# Recognition of acyl carrier protein by an antibody Fv

Acyl carrier protein is a small, acidic protein that carries growing chains during fatty acid synthesis.

Target sequence: MIFEKVRKVIAEHLGINEAEVQLDSKFQEDLGVDSLDIFEIAMELEEEFDLEISNEDLEGIKTIGNLVDYISSKVE

Starting Fv: VH: EVQLVQSGAEVKKPGSSVKVSCKASGGSSSRYAISWVRQAPGQGLEWMGVILPIYGVTDYAQKFQGRVTITADESTSTAYMELSSLRSEDTAVYYCARSDPGVGSRTFLYWGQGTLVTVSS VL: NFMLTQPHSVSESPGKTVTISCTRSSGSFDRKHVQWYQQRPGSAPTTVIYRKGNRPSGVPDRFSGSIDSSSNSASLTISGLKTEDEADYYCQSYDHSDNEVVFGGGTKLTVL

A model of the two together, with the target as the first chain:
């Protein structure tokens, strides 16, 4: 499933437990992710799903659920 | 196989600036990170900063904030590090180092040959 | 805001096994990644271990890396020592809370 793959990538990147990564988690407020981390995670997910994520699209992504929805729309 | 080739050694006077280049060849992805790491004579390794060329996003070590500028030219696959207001303590070998997607931008898999910058009066 | 501490030097005979430690001063190595770099005299570093003990292509399997949570340390283990392994070895880690890349001070390995 897309969420489970996204969750694993993010938890591995941050060095945290997968259980801490939930659909309603906010990147900055809940996970402590800074802007460089967000771009780095995006690069990892682009490779995982063989897609491209523009800077403008990243600006609209605030939660894990937003990111999962975005990826789902691109792979379908 | 990725190779990183850096510009040649430089001798600089205190108060001037230096700009070192790092050309990447090989590899299939533009989704990589380039860090700059220096090593003063007889000393250990010291990270200076990183760039994600595809996004143009940088991050600098606090020690070098205000003195270092890292840039990239994607059309030539070349990254640059410029260090200003040089002092004798900046005499070091400067390395570029590259990560790949999926390993983290601060995980260095490939290293350039190094560029000696000597700052002397 | 953490430091990585390595022994200044270690030595061992050819064919034997050596372990180089890398101890984190604050915070935890748990679920974190550790890199190890080899640097021969006059040469650029090369990567021998990254992340969770991964080896880049071309690095022999006698190089291994591990993390021990109880001592908050990482280890580089080199078995079947060869004279060509004589080099300086640096550990390195990154913690998102500090936003800084941290290197250990380096360990000089002598093979005698």
């Amino acid at each position: 499933m897309i969420f489970e793959k996204v969750r694993k990538v993010i938890a591995e990147h941050l060095g945290i437990n997968e259980a801490e990564v939930q659909l309603d988690s906010k990147f900055q407020e809940d996970l402590g992710v800074d802007s460089l981390d967000i771009f780095e995670i995006a690069m990892e997910l682009e490779e995982e799903f063989d897609l491209e994520i523009s800077n403008e699209d990243l600006e609209g992504i605030k939660t894990i659920g937003n990111l999962v929805d975005y990826i789902s729309s691109k792979v379908e | 196989e990725v190779q990183l080739v850096q510009s040649g050694a430089e001798v600089k006077k205190p108060g001037s600036s230096v700009k070192v280049s790092c050309k990447a060849s090989g590899g299939s992805s533009s989704r990589y990170a380039i860090s700059w790491v220096r090593q003063a004579p007889g000393q250990g390794l010291e990270w200076m900063g990183v760039i994600l060329p595809i996004y143009g996003v940088t991050d600098y070590a606090q020690k070098f904030q205000g003195r270092v500028t890292i840039t990239a030219d994607e059309s030539t696959s070349t990254a640059y590090m410029e260090l200003s207001s040089l002092r004798s303590e900046d005499t070091a070998v400067y390395y570029c180092a590259r990560s790949d997607p999926g390993v983290g931008s601060r995980t260095f898999l490939y290293w350039g040959q190094g560029t000696l910058v000597t700052v002397s009066s | 805001n953490f430091m990585l501490t390595q022994p200044h030097s270690v030595s061992e005979s050819p064919g034997k096994t050596v372990t180089i430690s890398c101890t984190r001063s604050s915070g935890s190595f748990d679920r974190k990644h550790v890199q190890w770099y080899q640097q021969r005299p006059g040469s650029a570093p090369t990567t021998v271990i990254y992340r969770k003990g991964n080896r880049p292509s071309g690095v022999p399997d006698r190089f291994s890396g591990s993390i021990d949570s109880s001592s908050n340390s990482a280890s580089l283990t080199i078995s079947g020592l060869k004279t060509e392994d004589e080099a300086d070895y640096y550990c390195q880690s990154y913690d998102h809370s500090d936003n800084e890349v941290v290197f250990g001070g380096g360990t000089k390995l002598t093979v005698l």

The modelled site was mostly helical. A hydrophobic patch of L36, F39 and M43 lay among the acidic D34, D37, E40, E44, E46 and E47, flanked by the segments E12–G15 and I53–N55.

Binder residues carry the prefix H: (heavy chain) or L: (light chain), and target residues have none. Numbering is sequential along each chain. None of these binders was made or assayed, and all structures and outcomes were computed. Each variant was built from and compared with the baseline, the best design up to that point.

## 1. H:R31L + H:D59R

H:R31 had lain against M43 and formed a salt bridge with E46, while H:D59 touched L36. The two mutations were predicted to be harmful. Leucine kept only the M43 contact, and the loss of the E46 bridge may have outweighed a new one between H:R59 and D34.

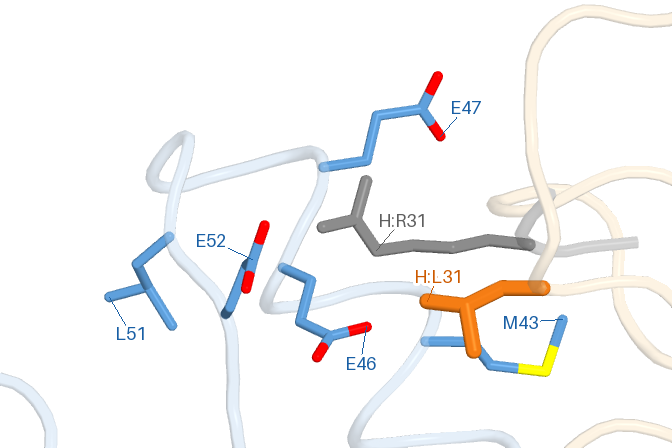
H:R31L near M43, E46 and E47, with the old side chain gray, the new one orange and target residues blue. In every panel, a dashed line is a polar contact in that particular model; the description keeps to bonds found in a majority of the models.

## 2. H:Y55M + L:Y94P + L:H96Y

H:Y55 had contacted F39, M43 and N55 and hydrogen-bonded to E46 and the I53 backbone. L:H96 bonded to D37 and the H13 backbone, whereas L:Y94 had no consistent partner. The predicted effect was strongly negative. The complex could not be modelled reliably, leaving the cause unresolved.

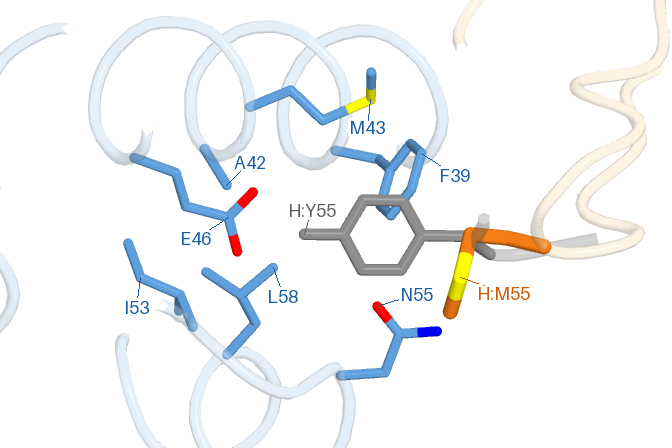
H:Y55M with F39, M43, E46 and I53.

## 3. H:V57M + H:P101R + L:H96R

H:V57 had rested on L36 and F39, H:P101 on E47, and L:H96 among H13, L14 and D37. This variant was computed to be unfavorable. L:R96 paired with D37, but the binder shifted, H:M57 lost L36 and H:S105 lost its backbone bond to E40. The longer side chains probably fitted the original orientation poorly.

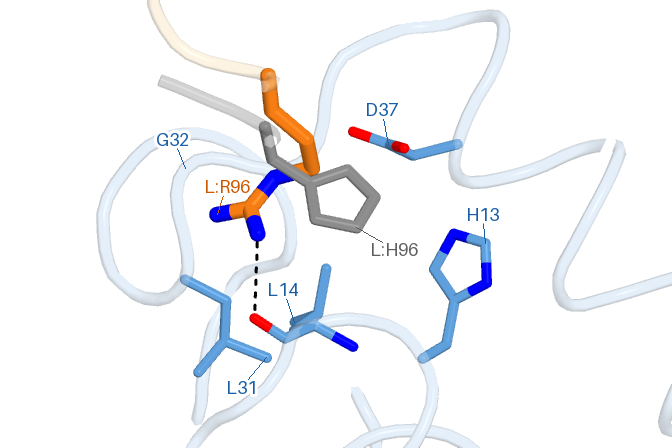
L:H96R beside H13, L14 and D37.

## 4. H:R31K + H:Y55F

Both original residues had engaged M43 and E46. Their joint replacement was predicted to be harmless, with no clear gain. Lysine preserved the E46 salt bridge, and phenylalanine stayed against F39, M43 and N55. The tyrosine hydroxyl's bonds to E46 and I53 therefore appeared to add little.

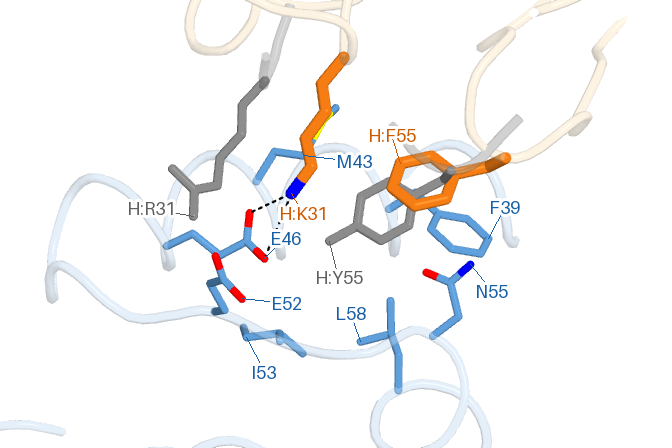
H:Y55F and H:R31K near F39, M43 and E46.

## 5. H:Y55R + L:K52H

H:Y55 had spanned F39, M43 and E46, and L:K52 had formed a salt bridge with E12. The pair was computed to be strongly favorable and became the baseline.

H:R55 retained the contacts with F39, M43 and the I53 backbone, adding a salt bridge to E46 and hydrogen bonds to N55. L:H52 made no lasting contact. Arginine plausibly suited this border because its aliphatic stem could cover nonpolar surface while its charged tip reached the acid, although neither mutation was tried alone.

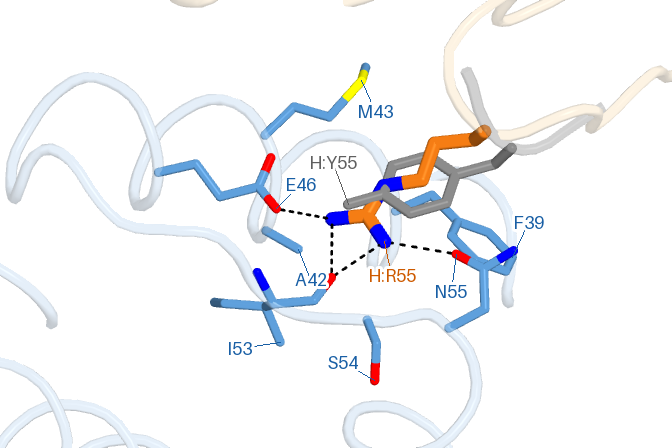
H:Y55R among F39, M43, E46, I53 and N55.

## 6. H:R31K + H:R55Y + L:H33F

In the new baseline, H:R31 paired with E46 and E47, H:R55 paired with E46, and L:H33 bonded to the E12 backbone. The mutations had a negative predicted effect. Tyrosine reached L58 and phenylalanine met G15, but the L:H33 bond and both bridges to E46 disappeared. Poorer charge compensation at E46 was a likely cost.

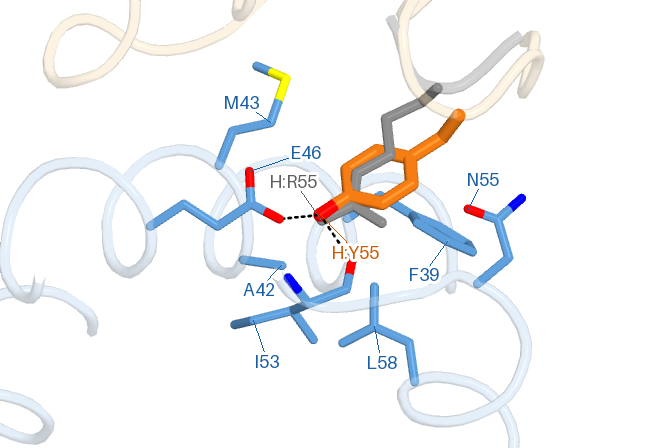
H:R55Y beside F39, M43, E46 and L58.

## 7. H:R55N + L:N99Y

H:R55 had linked E46, I53 and N55, while L:N99 only grazed D34 and L36. The combination was predicted to be very harmful. L:Y99 gained a bond to the G32 backbone, but H:N55 touched only F39, and H:R31 lost E47. Asparagine was probably too short to sustain the arginine's polar network.

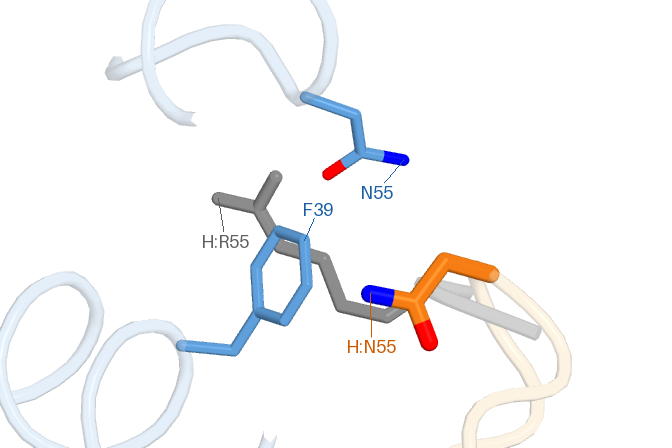
H:R55N near F39 and N55, with the old binder superimposed on the new pose.

## 8. H:R55N + H:R106Y + L:R51N

All three arginines had faced acids: H:R55 bridged to E46, H:R106 bridged to D37 and E40, and L:R51 touched E12. Replacing them was computed to be highly unfavorable. No dependable structure emerged, so the loss of positive charge remained only a plausible explanation.

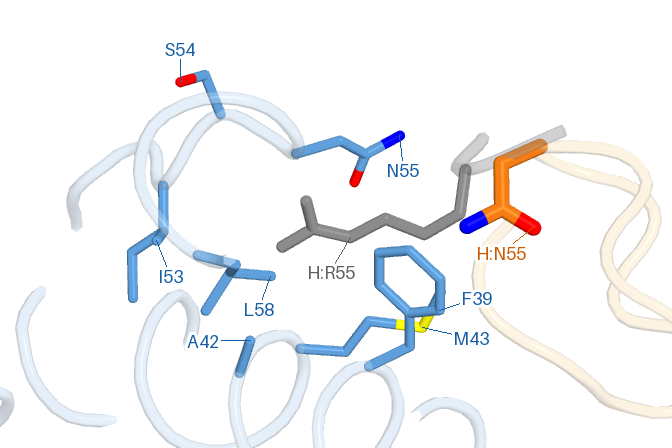
H:R55N with F39, M43, I53 and N55.

## 9. H:R31K + H:P101L + L:D30N

H:R31 had engaged M43, E46 and E47, H:P101 touched only E47, and L:D30 had no regular partner. The predicted effect was positive, and all three mutations entered the baseline.

Lysine kept both salt bridges, leucine spread across M43, E44 and E47, and asparagine bonded to the backbone of L14 and G15. L:K32 also gained a bridge to E12, though some polar contacts elsewhere lapsed. Broader packing and the removal of a negative charge near an acidic target could each have contributed.

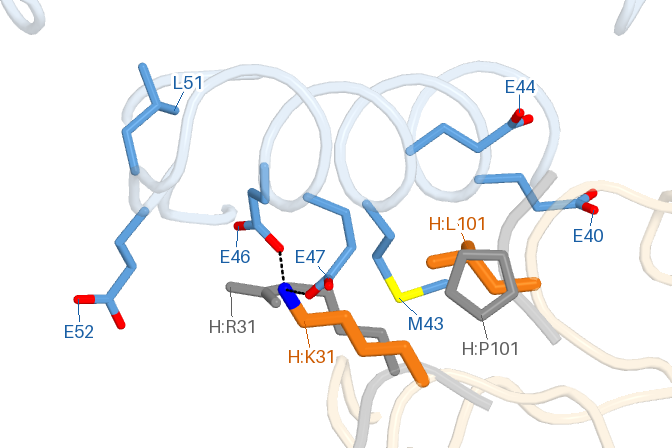
H:R31K and H:P101L near M43, E44, E46 and E47.

## 10. H:K31R + H:G102Y + L:D98R

H:K31 had bridged E46 and E47, while H:G102 and L:D98 lightly brushed E44 and D34, respectively. This set was predicted to be markedly harmful. H:R31 bridged only E46, neither of the other new residues held a contact, and H:L101 lost E44 and E47. Replacing the flexible glycine may have distorted the loop carrying that leucine.

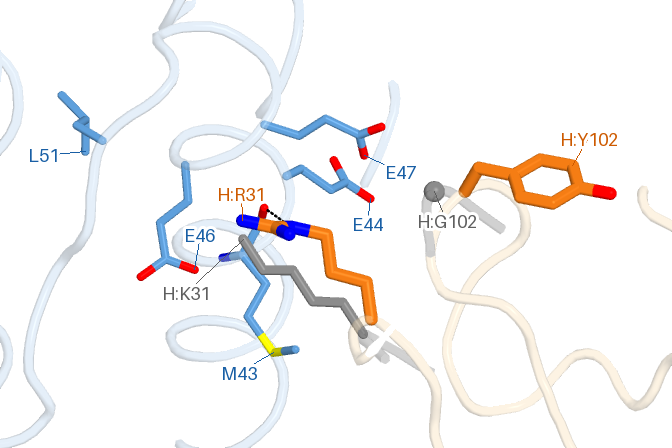
H:K31R and H:G102Y with M43, E44, E46 and E47.

## 11. H:K31Y + H:V57S

H:K31 had lain over M43 while pairing with E46 and E47, and H:V57 had adjoined F39. The variant was computed to be strongly unfavorable. Tyrosine offered a hydrogen bond to E46 in place of the salt bridges, and serine remained beside F39. Lost charge pairing and a more polar neighbor for F39 probably both mattered.

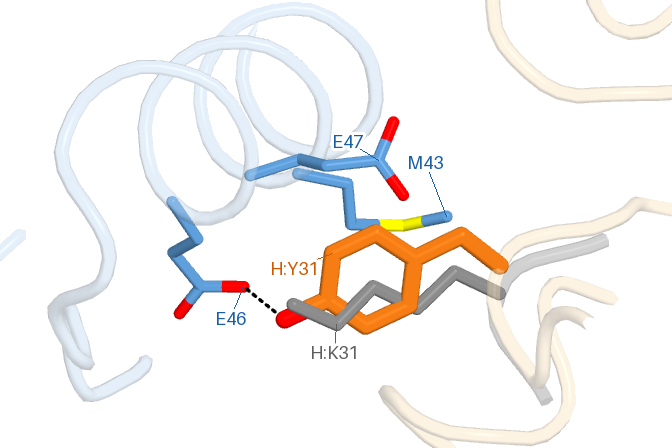
H:K31Y against M43, E46 and E47.

## 12. H:K31R + H:R55Y + H:L101P

These mutations restored three starting residues. H:K31 and H:R55 had both paired with E46, and H:L101 had covered M43, E44 and E47. The reversion had a large negative predicted effect. Arginine maintained the lysine's bridges, but tyrosine could only hydrogen-bond to E46 and proline reached only E47, which pointed to the latter two changes as the likelier causes.

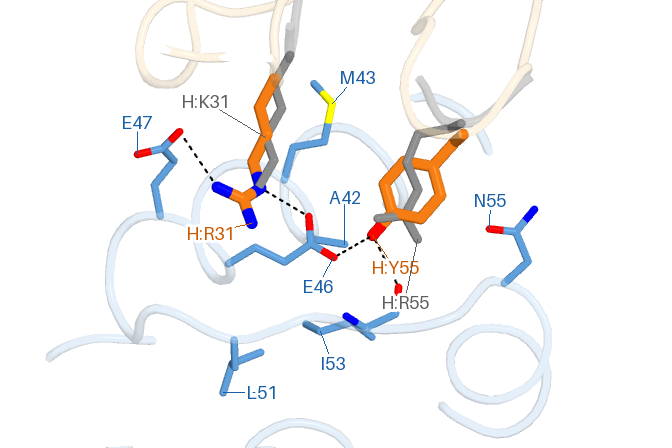
H:R55Y and H:K31R near M43, E46, E47 and N55.

## 13. H:K31V + H:I54N

H:K31 had held E46 and E47, whereas H:I54 sat at the fringe of M43. Together the mutations were predicted to be harmful. Valine touched only M43, and H:N54 remained peripheral, so the missing salt bridges offered the simplest explanation.

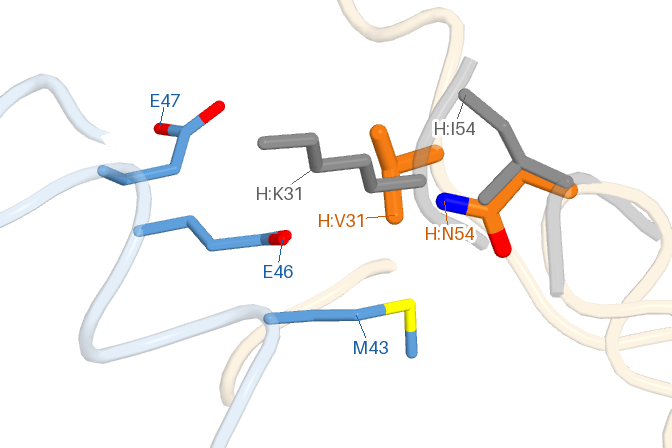
H:K31V and H:I54N beside M43, E46 and E47.

## 14. H:R55I + H:D59T + L:K32Y

H:R55 and L:K32 had formed salt bridges with E46 and E12, respectively, and H:D59 had touched L36. The outcome was computed to be very unfavorable. Isoleucine contacted only F39, the other new residues scarcely reached the target, and H:K31 lost E47. Weaker charge pairing on both flanks was a likely reason.

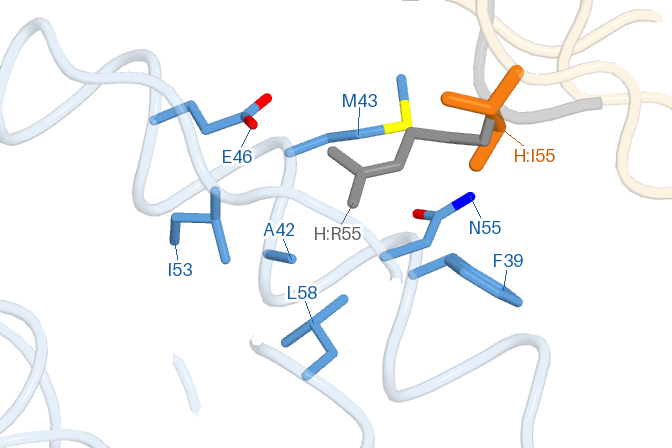
H:R55I among F39, M43, E46 and N55.

## 15. H:G102E + H:S105N

H:G102 had just reached E44, and H:S105 had bonded to E40 through both backbone and side chain. The predicted effect was negative. Asparagine preserved those bonds, but glutamate found no partner, and H:K31 and H:L101 lost their packing against E47. The added carboxylate may have been repelled by the acidic helix.

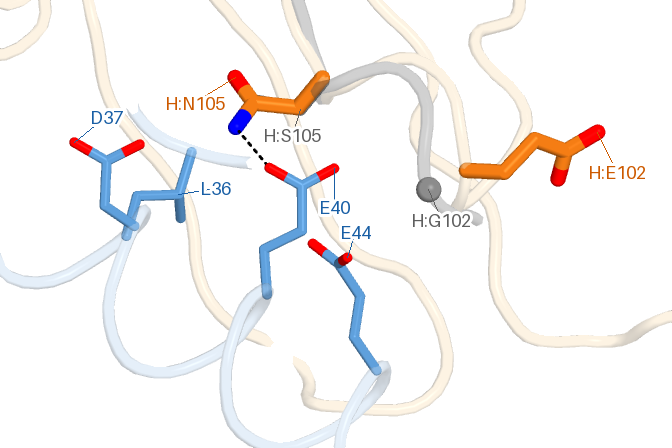
H:S105N and H:G102E near D37, E40 and E44.

## 16. H:K31L + H:I54R

H:K31 had paired with E46 and E47, while H:I54 made only glancing contact with M43. The exchange was computed to be unfavorable. Leucine merely touched E47, and arginine engaged nothing consistently. Because net charge was unchanged, the result suggested that the placement of the cation mattered.

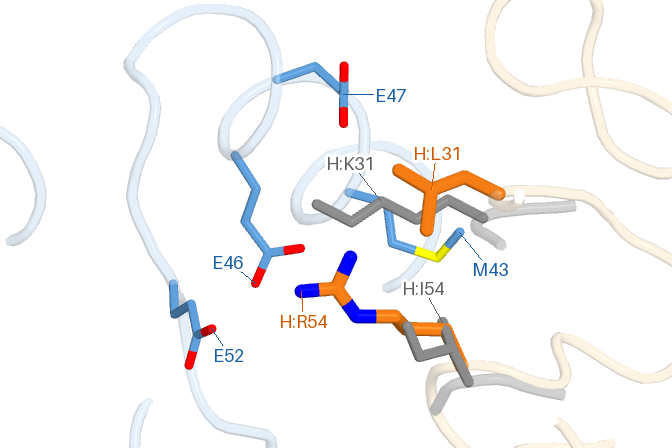
H:K31L and H:I54R with M43, E46 and E47.

## 17. H:S105T + L:S97L

H:S105 had hydrogen-bonded to E40, and L:S97 had rested against G32. Enlarging both was predicted to be harmful. Threonine kept the backbone bond to E40 but turned its hydroxyl to D37, leucine largely withdrew from G32, and H:L52 lost E40. The extra bulk may have disturbed a close fit, though the contacts gave no clear answer.

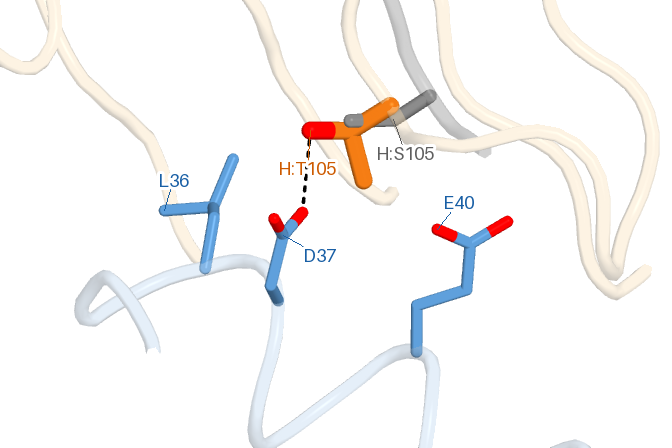
H:S105T beside L36, D37 and E40.

## 18. H:L52D + L:R51K + L:S97P

H:L52 had nestled among L36, F39, E40 and M43, L:R51 had held E12 by a salt bridge and a backbone bond, and L:S97 had touched G32. The predicted effect was strongly negative. Proline kept G32, but the binder moved, aspartate retained only L36, L:K51 disengaged and H:K31 lost both bridges. A carboxylate was probably ill suited to a hydrophobic patch ringed by acids.

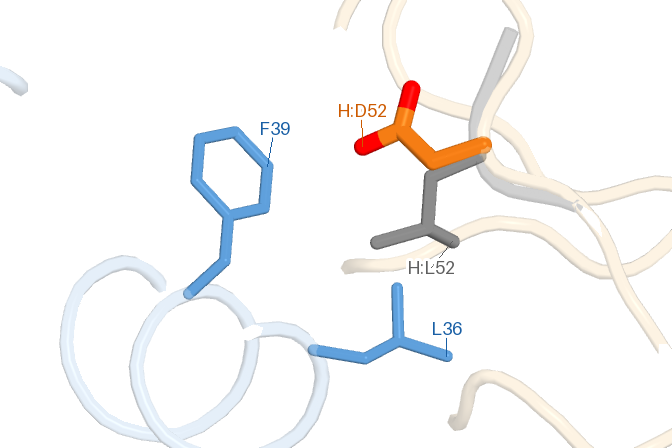
H:L52D near L36 and F39, with the old binder superimposed on the new pose.

## The resulting design

Variant 9 was the best overall. Its mutations relative to the start, H:R31K + H:Y55R + H:P101L + L:D30N + L:K52H, were together predicted to be very helpful, and its interface was modelled with confidence.

Final Fv: VH: EVQLVQSGAEVKKPGSSVKVSCKASGGSSSKYAISWVRQAPGQGLEWMGVILPIRGVTDYAQKFQGRVTITADESTSTAYMELSSLRSEDTAVYYCARSDLGVGSRTFLYWGQGTLVTVSS VL: NFMLTQPHSVSESPGKTVTISCTRSSGSFNRKHVQWYQQRPGSAPTTVIYRHGNRPSGVPDRFSGSIDSSSNSASLTISGLKTEDEADYYCQSYDHSDNEVVFGGGTKLTVL

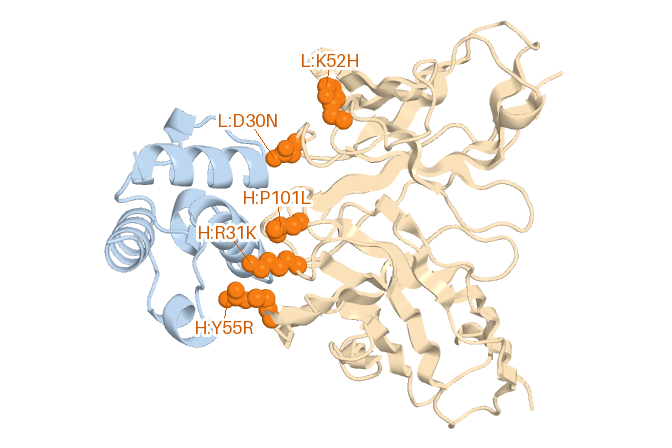
The final complex, with the target pale blue, the binder pale orange and the side chains that differ from the start as orange spheres.

## What the target asked of a binder

The predictions favored a nonpolar center bordered by well-placed cations. H:L52 and H:V57 covered the patch of L36, F39 and M43, and H:L101 extended the packing toward E44 and E47. Arginine was preferred at H:55, where it joined E46, I53 and N55, and either lysine or arginine at H:31 could bridge E46 and E47. A small serine at H:105 held E40. On the other flank, L:K32 and L:R51 paired with E12, neutral L:N30 bonded to exposed backbone, and L:H96 lay against L14.

The predictions disfavored uncharged residues at H:31 and, relative to arginine, at H:55. They also argued against polar replacements facing F39, an acid at H:52, and larger residues in place of H:G102 or H:S105. Adding arginine at other positions did not make up for lost contacts. Because every variant combined mutations, these preferences for individual positions remained inferences.